Target, PhnA protein N-terminal proteobacterial domain-containing protein: MSLPPDLQARSGGACELCHSTDGVEAHVVSPREEAVAVCGPCRAGVNGALGDLHRWHCLQETAWSEHPAVQVVAWRLLGQIGESWAAELREQLYLDEDTAEWARAGEGAGAGSGAGEEGAPGRPTVDSHGAELHSGDSVTLIKDLDVKGAGFTAKRGTLVKDIRLAEDPELIEGRVNKTVIYLRTEFLKKA

Starting minibinder: NEEIALMERIVENFEEYAETYETVEELIEFFRRVLKRRPSKKVMRLRNRLMRQVYYWLKSRFISQ

Modelled complex:
């Protein structure tokens, strides 16, 4: 099934949540008639089957969509994920009254059974020693790192609290010296 | 309205304003404060666009020794 022309033009044929081009179909965001373009795994999540939670870090970008239908879907997903990073992101979002009403109206409706959803598993994010990292963890730097664009060096042993995972498993987002930056996990050790 | 015009210029010319991590954080805080004071559809849209640009800007950067 091809995407409707308006949705094709809006999405570029890619999933509006994760940008995958595989199996992208229109999904009507109840109780309204407007749709989003989503791939199979993202559609499964919209219908209540989250699958591998790593996938949903894509929302760190797409929850900021200018399109109300995408905002509604992202809002609902962030509420289901049950991890601190998702709750914090959701708190940063601002939905206008109409969009918020839409998001709330269907929140229970999207809790259908997710049995059988098949999503690509995400690679685990691991520190320099292979320890698995999760959003909210603390890490330390195992070497001095120059922070491009900030003009300082982050010293070995610097503690970075409350990290956020990124879609790329080789990166995490952290705050160093008041600056939010992406850090390569090969330079980190779980605290 | 001078604040909104500045927000528009920043979003339209993000790369000119996003020179350092510190300046990007200042932009984020500025947009957050304007939205808190003036929660309008236009301000919301401008903030969403900024935050999306910040995400890509951050992701395009990395630290190496």

All structures and binding outcomes here are computational predictions, and none has been measured.

## Trial 1

The starting design is the first reference, meaning the best binder so far. Its loop residue Pro39 rests on target Tyr94, while Arg47 in helix 3 lies against target Trp64 and hydrogen-bonds to the target's Gln92 backbone. Should p.Pro39Ser with p.Arg47Thr be avoided?

Prediction: Yes, binding drops sharply. No reliable complex emerges. Two small polar side chains may cover these aromatic rings poorly, but their effects cannot be separated.

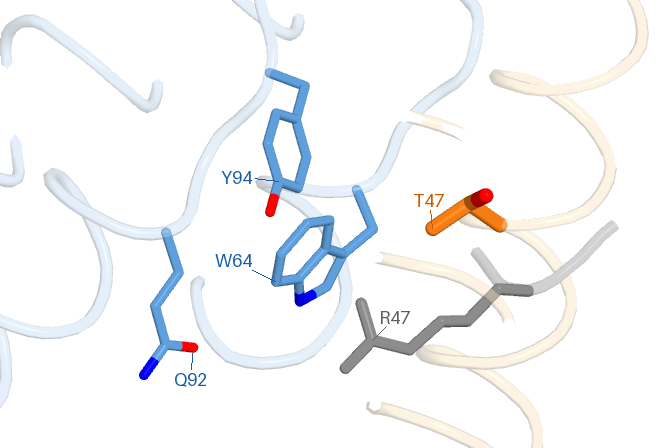
p.Arg47Thr near target Trp64, Gln92 and Tyr94, with the old side chain gray, the new one orange and target residues blue. Dashes in these pictures mark polar contacts in a single prediction; a bond that most other predictions lack is treated as absent in the text.

## Trial 2

Binder Leu35 in helix 2 joins Pro39 on target Tyr94, Arg47 meets target Trp64 and Gln92, and Ile63 in the tail touches target Leu145, Asp146 and Val147. What happens to binding with p.Leu35Ala, p.Pro39Ile, p.Arg47Gln and p.Ile63Ala?

Prediction: It probably deteriorates greatly. The binder cannot be placed with confidence. The alanines remove hydrophobic surface at two separate patches, which may contribute.

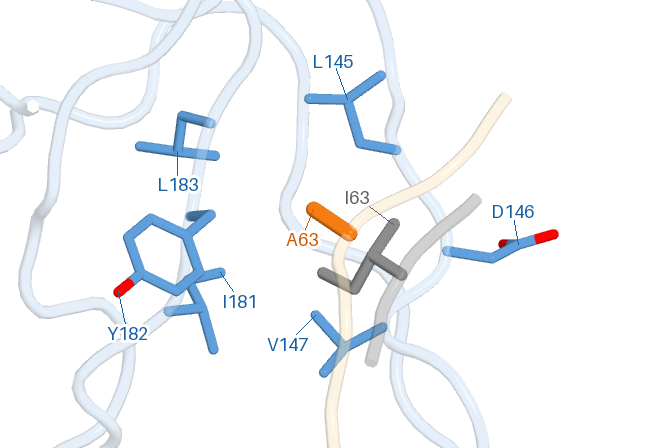
p.Ile63Ala beside target Leu145, Asp146 and Val147.

## Trial 3

Binder Glu22 in helix 2 has no lasting contact with the target. If the p.Glu22Gly variant were made, would it lose its grip?

Prediction: No, its grip would tighten. Gly22 makes no steady contact either, but binder Arg45 now reaches target Glu66 and binder Lys59 reaches target Tyr182. The effect seems indirect, and the contacts do not reveal its cause. This variant becomes the reference.

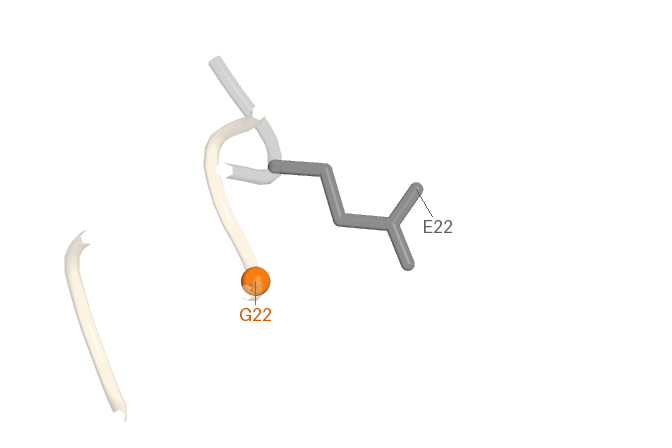
p.Glu22Gly, with no target residue close enough to draw.

## Trial 4

In helix 2, binder Tyr21 touches target Thr179 and Val180, and Glu25 forms a salt bridge with target Arg175. Binder Tyr56 hydrogen-bonds to target Glu61, and Phe62 leans on target Ile181. Do p.Tyr21Trp, p.Glu25Asp, p.Tyr56Glu and p.Phe62Ile together improve binding?

Prediction: No, it binds far worse. No trustworthy arrangement is found. Repulsion between the new Glu56 and target Glu61 is one plausible cause among several.

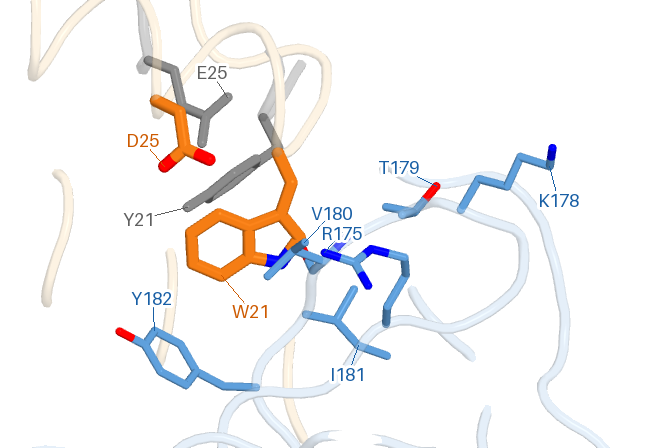
p.Tyr21Trp and p.Glu25Asp near target Arg175, Thr179 and Val180.

## Trial 5

Binder Leu58 in helix 3 only grazes target Val180 and Tyr182. Should p.Leu58Phe be avoided?

Prediction: Yes, binding drops in this setting. Yet Phe58 settles against target Tyr182, binder Arg52 gains contact with target Glu61, and binder Gln65 with target Lys143 and Phe187. These gains leave the decline unexplained: more contact need not mean a better design.

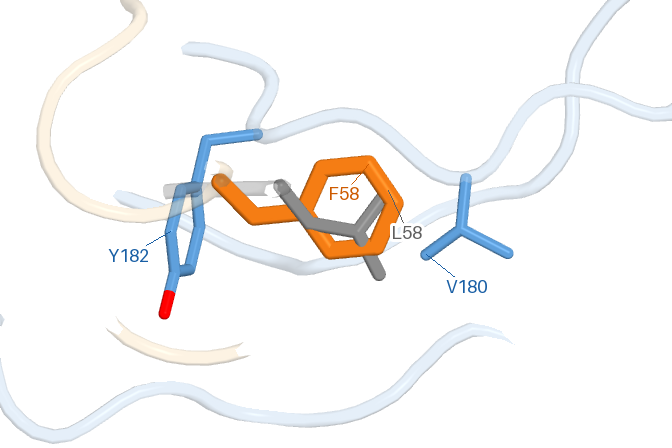
p.Leu58Phe beside target Val180 and Tyr182.

## Trial 6

Binder Arg47 still meets target Trp64 and Gln92, and Phe62 in the tail sits on target Ile181. What happens to binding with p.Arg47Ile and p.Phe62Tyr?

Prediction: It probably deteriorates severely. Ile47 just brushes target Tyr94, and Tyr62 lies on target Tyr182. Binder Pro39 and Met44 both leave target Tyr94, and Met44 also leaves target Leu95. Loosening of that loop may explain the loss, though neither swap is tested alone.

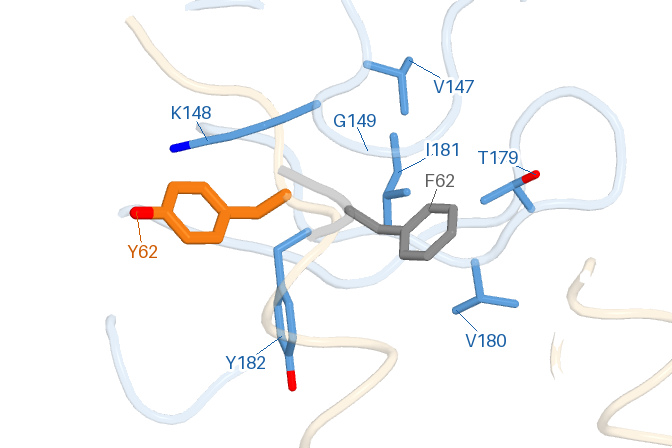
p.Phe62Tyr near target Val147, Ile181 and Tyr182.

## Trial 7

In helix 3, binder Met44 covers target Tyr94, Leu95 and Asp96, and Tyr56 hydrogen-bonds to target Glu61. In the tail, Phe62 touches target Ile181, and Ser64 skims target Leu145, Asp146, Arg184 and Phe187. Would a variant with p.Met44Val, p.Tyr56His, p.Phe62Tyr and p.Ser64Ala lose its grip?

Prediction: No, its grip would tighten. Val44 keeps target Tyr94, and His56 preserves the hydrogen bond. Tyr62 contacts target Val147 and Ile181, Ala64 contacts target Leu145, and both form backbone hydrogen bonds with target Tyr182. Binder Arg61 also reaches target Gly149. The tail appears to pair with a target strand, a plausible source of the gain, although no single swap can be credited. All four enter the reference.

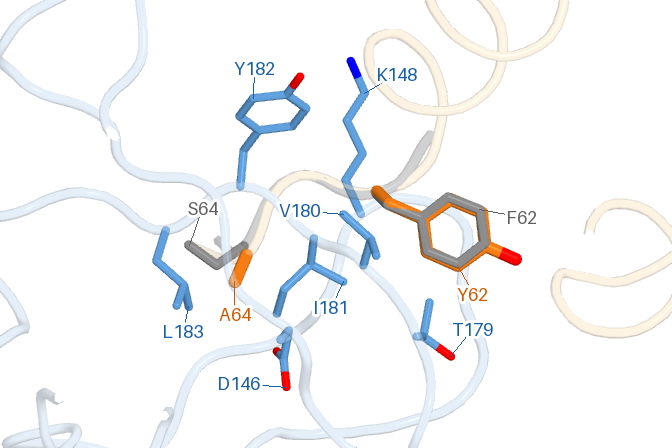
p.Phe62Tyr and p.Ser64Ala along target Ile181, Tyr182 and Leu183.

## Trial 8

Binder Leu58 now rests on target Val180, and Ile63 shares a backbone hydrogen bond with target Lys148. Does p.Leu58Phe with p.Ile63Arg improve binding?

Prediction: No, binding stays about the same. Both contacts survive, but Arg63 approaches the like-charged target Arg184. Binder Glu25, Arg52 and Arg61 lose their links to target Arg175, Trp64 and Gly149, respectively. Backbone bonding may make position 63 fairly tolerant, and the cost of Phe58 seems to depend on context. The reference is unchanged.

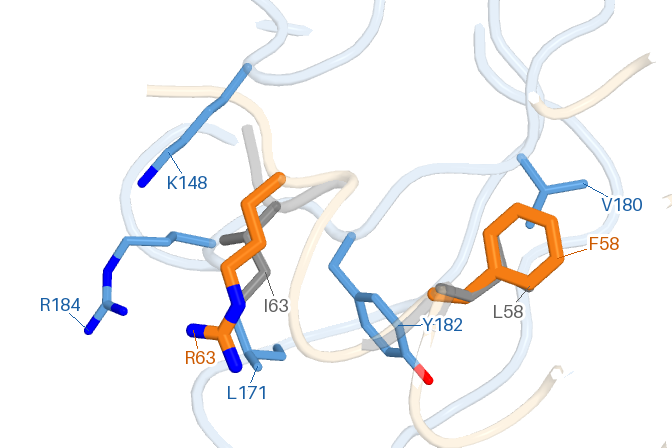
p.Ile63Arg and p.Leu58Phe near target Lys148, Val180 and Arg184.

## Trial 9

Binder Val44 touches target Tyr94, and Leu58 touches target Val180. Should p.Val44Leu with p.Leu58Gln be avoided?

Prediction: Yes, binding drops. Both new residues keep those partners, but binder Tyr21 leaves target Thr179 and Val180, and binder Arg61 leaves target Gly149. A polar amide may suit the nonpolar valine poorly, though Leu44 could also be responsible.

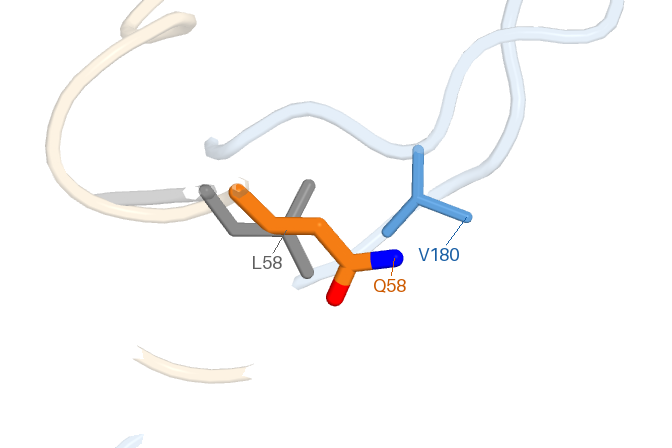
p.Leu58Gln beside target Val180.

## Trial 10

Along helix 3, binder Lys41 grazes target Asp96, Met51 lies on target Trp64, Tyr55 covers target Gln60 and Glu61, and His56 hydrogen-bonds to that glutamate. What happens to binding with p.Lys41Glu, p.Met51Trp, p.Tyr55Lys and p.His56Tyr?

Prediction: It probably deteriorates greatly. The complex becomes too uncertain to read. Glu41 may repel target Asp96, and bulky Trp51 may crowd target Trp64. Tyr56 is a weaker suspect, since earlier references carry it.

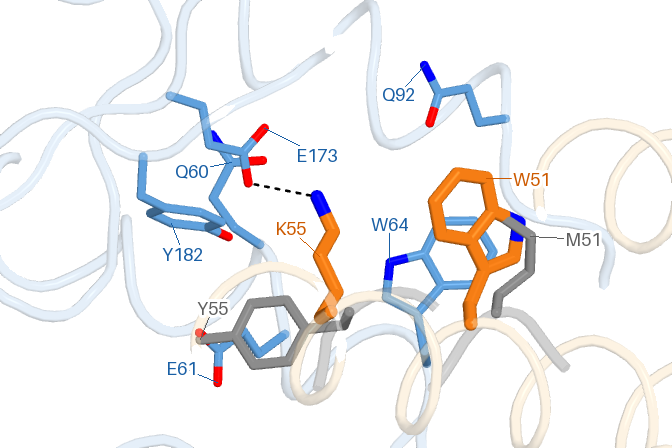
p.Tyr55Lys and p.Met51Trp near target Gln60, Glu61 and Trp64.

## Trial 11

Binder Thr23 in helix 2 makes no steady target contact. Would the p.Thr23Ser variant lose its grip?

Prediction: No, its grip stays about the same. Ser23 also stays clear of the target, so losing one methyl group probably matters little. The reference stands.

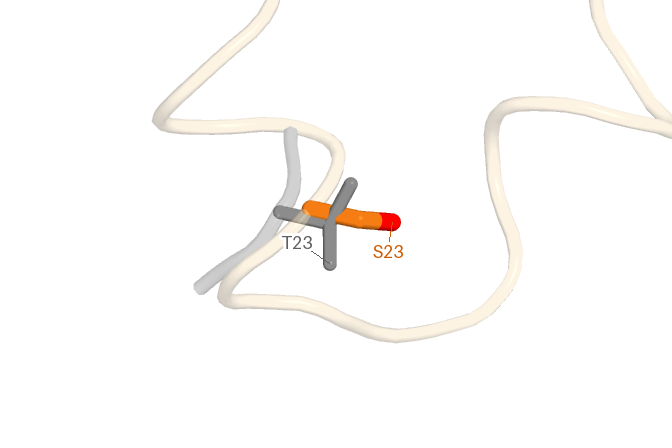
p.Thr23Ser, with no target residue near enough to show.

## Trial 12

Binder Pro39 touches target Tyr94, Arg47 meets target Trp64 and Gln92, and Leu58 touches target Val180. Binder Arg52 lies on target Trp64 and forms a salt bridge with target Glu61. Do p.Pro39Met, p.Arg47Glu, p.Arg52Glu and p.Leu58Val together improve binding?

Prediction: No, it binds far worse. No dependable binding mode appears. Two charge reversals near an acidic surface are a likely cause, particularly where Glu52 replaces the salt-bridge partner, but neither is isolated.

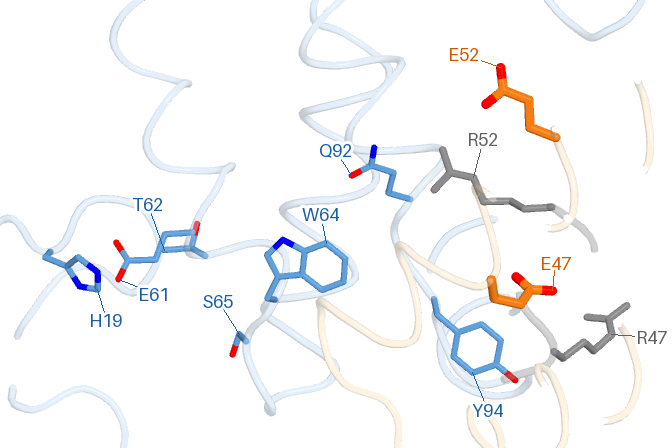
p.Arg52Glu and p.Arg47Glu near target Glu61, Trp64 and Gln92.

## Trial 13

Binder Arg47 meets target Trp64 and Gln92, and Arg61, ending helix 3, touches target Gly149. Binder Ile63 and Ala64 make backbone hydrogen bonds to target Lys148 and Tyr182, respectively, with Ala64 also against target Leu145. Should the combination of p.Arg47Gln, p.Arg61Glu, p.Ile63Trp and p.Ala64Phe be avoided?

Prediction: Yes, binding drops sharply. Gln47 has no steady partner, Glu61 only skims target Lys148, Trp63 rests on target Gly149, and Phe64 makes glancing contacts. Both backbone bonds vanish, as does one between binder Gln65 and target Asp146, although binder Tyr21 gains target Ile181. The large rings may pry the tail off its strand.

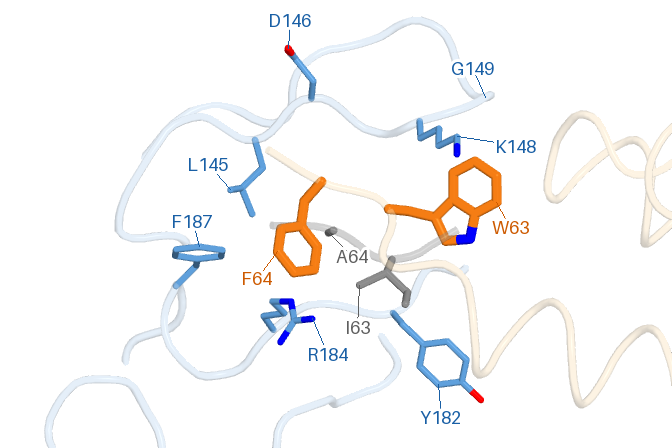
p.Ala64Phe and p.Ile63Trp near target Leu145, Gly149 and Tyr182.

## Trial 14

Binder Tyr21 hydrogen-bonds to target Arg175 and lies against target Lys178, Thr179 and Val180. What happens to binding with p.Tyr21Phe?

Prediction: It probably stays level. Phe21 retains target Thr179 and Val180 but loses the other two partners, and binder Arg61 slips off target Gly149. The hydroxyl therefore seems dispensable here. The reference keeps its tyrosine.

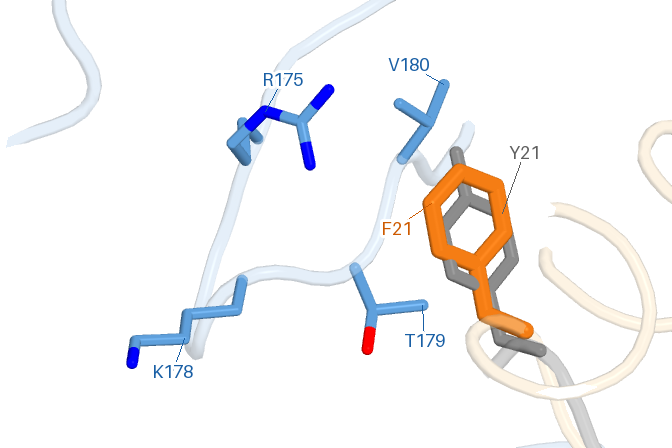
p.Tyr21Phe beside target Arg175, Lys178, Thr179 and Val180.

## Trial 15

Binder Val44 touches target Tyr94. Binder Arg47 and Asn48 lie on target Trp64 and hydrogen-bond to the backbone of target Gln92 and Ser65, respectively, while Ile63 bonds to the target's Lys148 backbone. Would a variant with p.Val44Thr, p.Arg47Ile, p.Asn48Leu and p.Ile63Val lose its grip?

Prediction: Yes, its grip would loosen greatly. The binder finds no convincing placement. Removing two hydrogen-bonding side chains while making position 44 more polar may be too much at once.

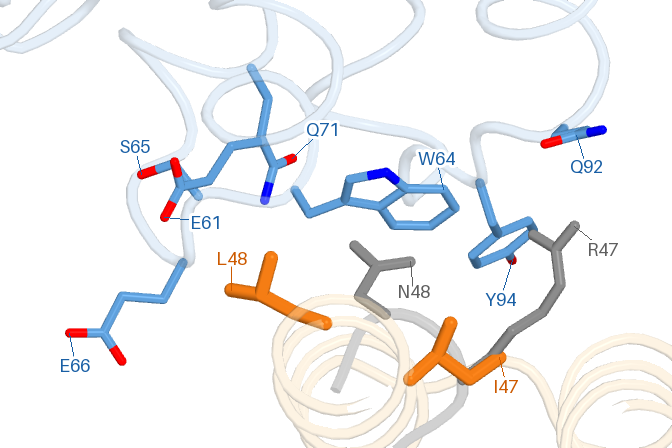
p.Asn48Leu and p.Arg47Ile near target Trp64, Ser65 and Gln92.

## Trial 16

Binder Pro39 rests on target Tyr94, and Arg47 meets target Trp64 and the target's Gln92 backbone. Does p.Pro39Arg with p.Arg47Ile improve binding?

Prediction: Yes, binding goes up. Arg39 only brushes target Leu95, while Ile47 sits against target Tyr94. Binder Arg32 gains a hydrogen bond to that tyrosine, binder Tyr21 gains one to the target's Val180 backbone, and binder Lys41 forms a salt bridge with target Asp98. Binder Glu25 loses target Arg175, and Asn48 loses target Trp64 and Ser65.

The interface seems to reorganize around target Tyr94. Since Ile47 also appears in two much poorer variants, its value probably depends on the surrounding residues. Both swaps enter the reference.

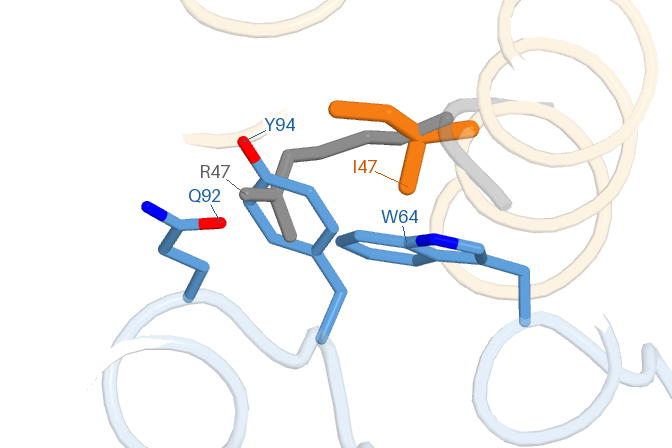
p.Arg47Ile near target Trp64, Gln92 and Tyr94.

## Trial 17

Binder His56 touches and hydrogen-bonds to target Glu61, and Ile63 now nestles against target Leu171 and Tyr182. Should p.His56Arg with p.Ile63Arg be avoided?

Prediction: Yes, binding drops. Arg56 forms a salt bridge with target Glu61. Arg63 keeps target Leu171 and bonds to the target's Lys148 backbone, but leaves target Tyr182 and approaches target Arg184. Binder Leu58 gains target Val180, while Lys41 loses a salt bridge to target Asp96. Arg63 is tolerated in trial 8, so it may cost more now that isoleucine has a hydrophobic seat, or Arg56 may be responsible.

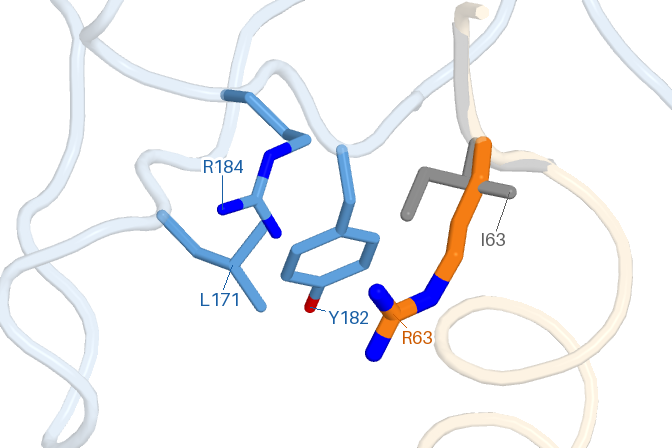
p.Ile63Arg beside target Leu171, Tyr182 and Arg184.

## The best design

The overall best comes from trial 16: NEEIALMERIVENFEEYAETYGTVEELIEFFRRVLKRRRSKKVVRLINRLMRQVYHWLKSRYIAQ

It carries p.Glu22Gly, p.Pro39Arg, p.Met44Val, p.Arg47Ile, p.Tyr56His, p.Phe62Tyr and p.Ser64Ala. Its interface is modelled with confidence, and its predicted binding is far better than the starting design's.

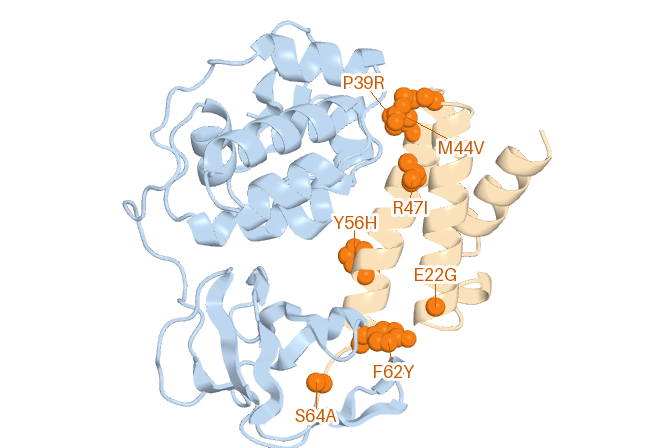
The final complex, with the target pale blue, the binder pale orange and side chains that differ from the start as orange spheres.

## What this target wants

Around target Tyr94, the predictions favor hydrophobic cover from binder Leu35, Val44, Ile47 and Met51, edged by hydrogen bonds from Arg32 and Asn48. Ile47 is favored only in a design that also has Arg39. A positive side chain at binder position 41 suits target Asp96 and Asp98.

On the target helix bearing Glu61 and Trp64, they favor binder Met51 against the tryptophan, Arg52 for a salt bridge, aromatic Tyr55 and a hydrogen-bonding residue such as His56. Binder Arg45 and Arg49 lie by the acidic target Glu66.

At the target's strands, they favor an aromatic ring at binder position 21, leucine at 58, and a tail of aromatic Tyr62, hydrophobic Ile63 and small Ala64 that allows backbone pairing with target Tyr182.

The predictions lean against acidic residues at binder positions 41, 52 and 56, bulky rings at 63 and 64, and positive charge near target Arg184. These cautions come from combined swaps, so each remains an inference.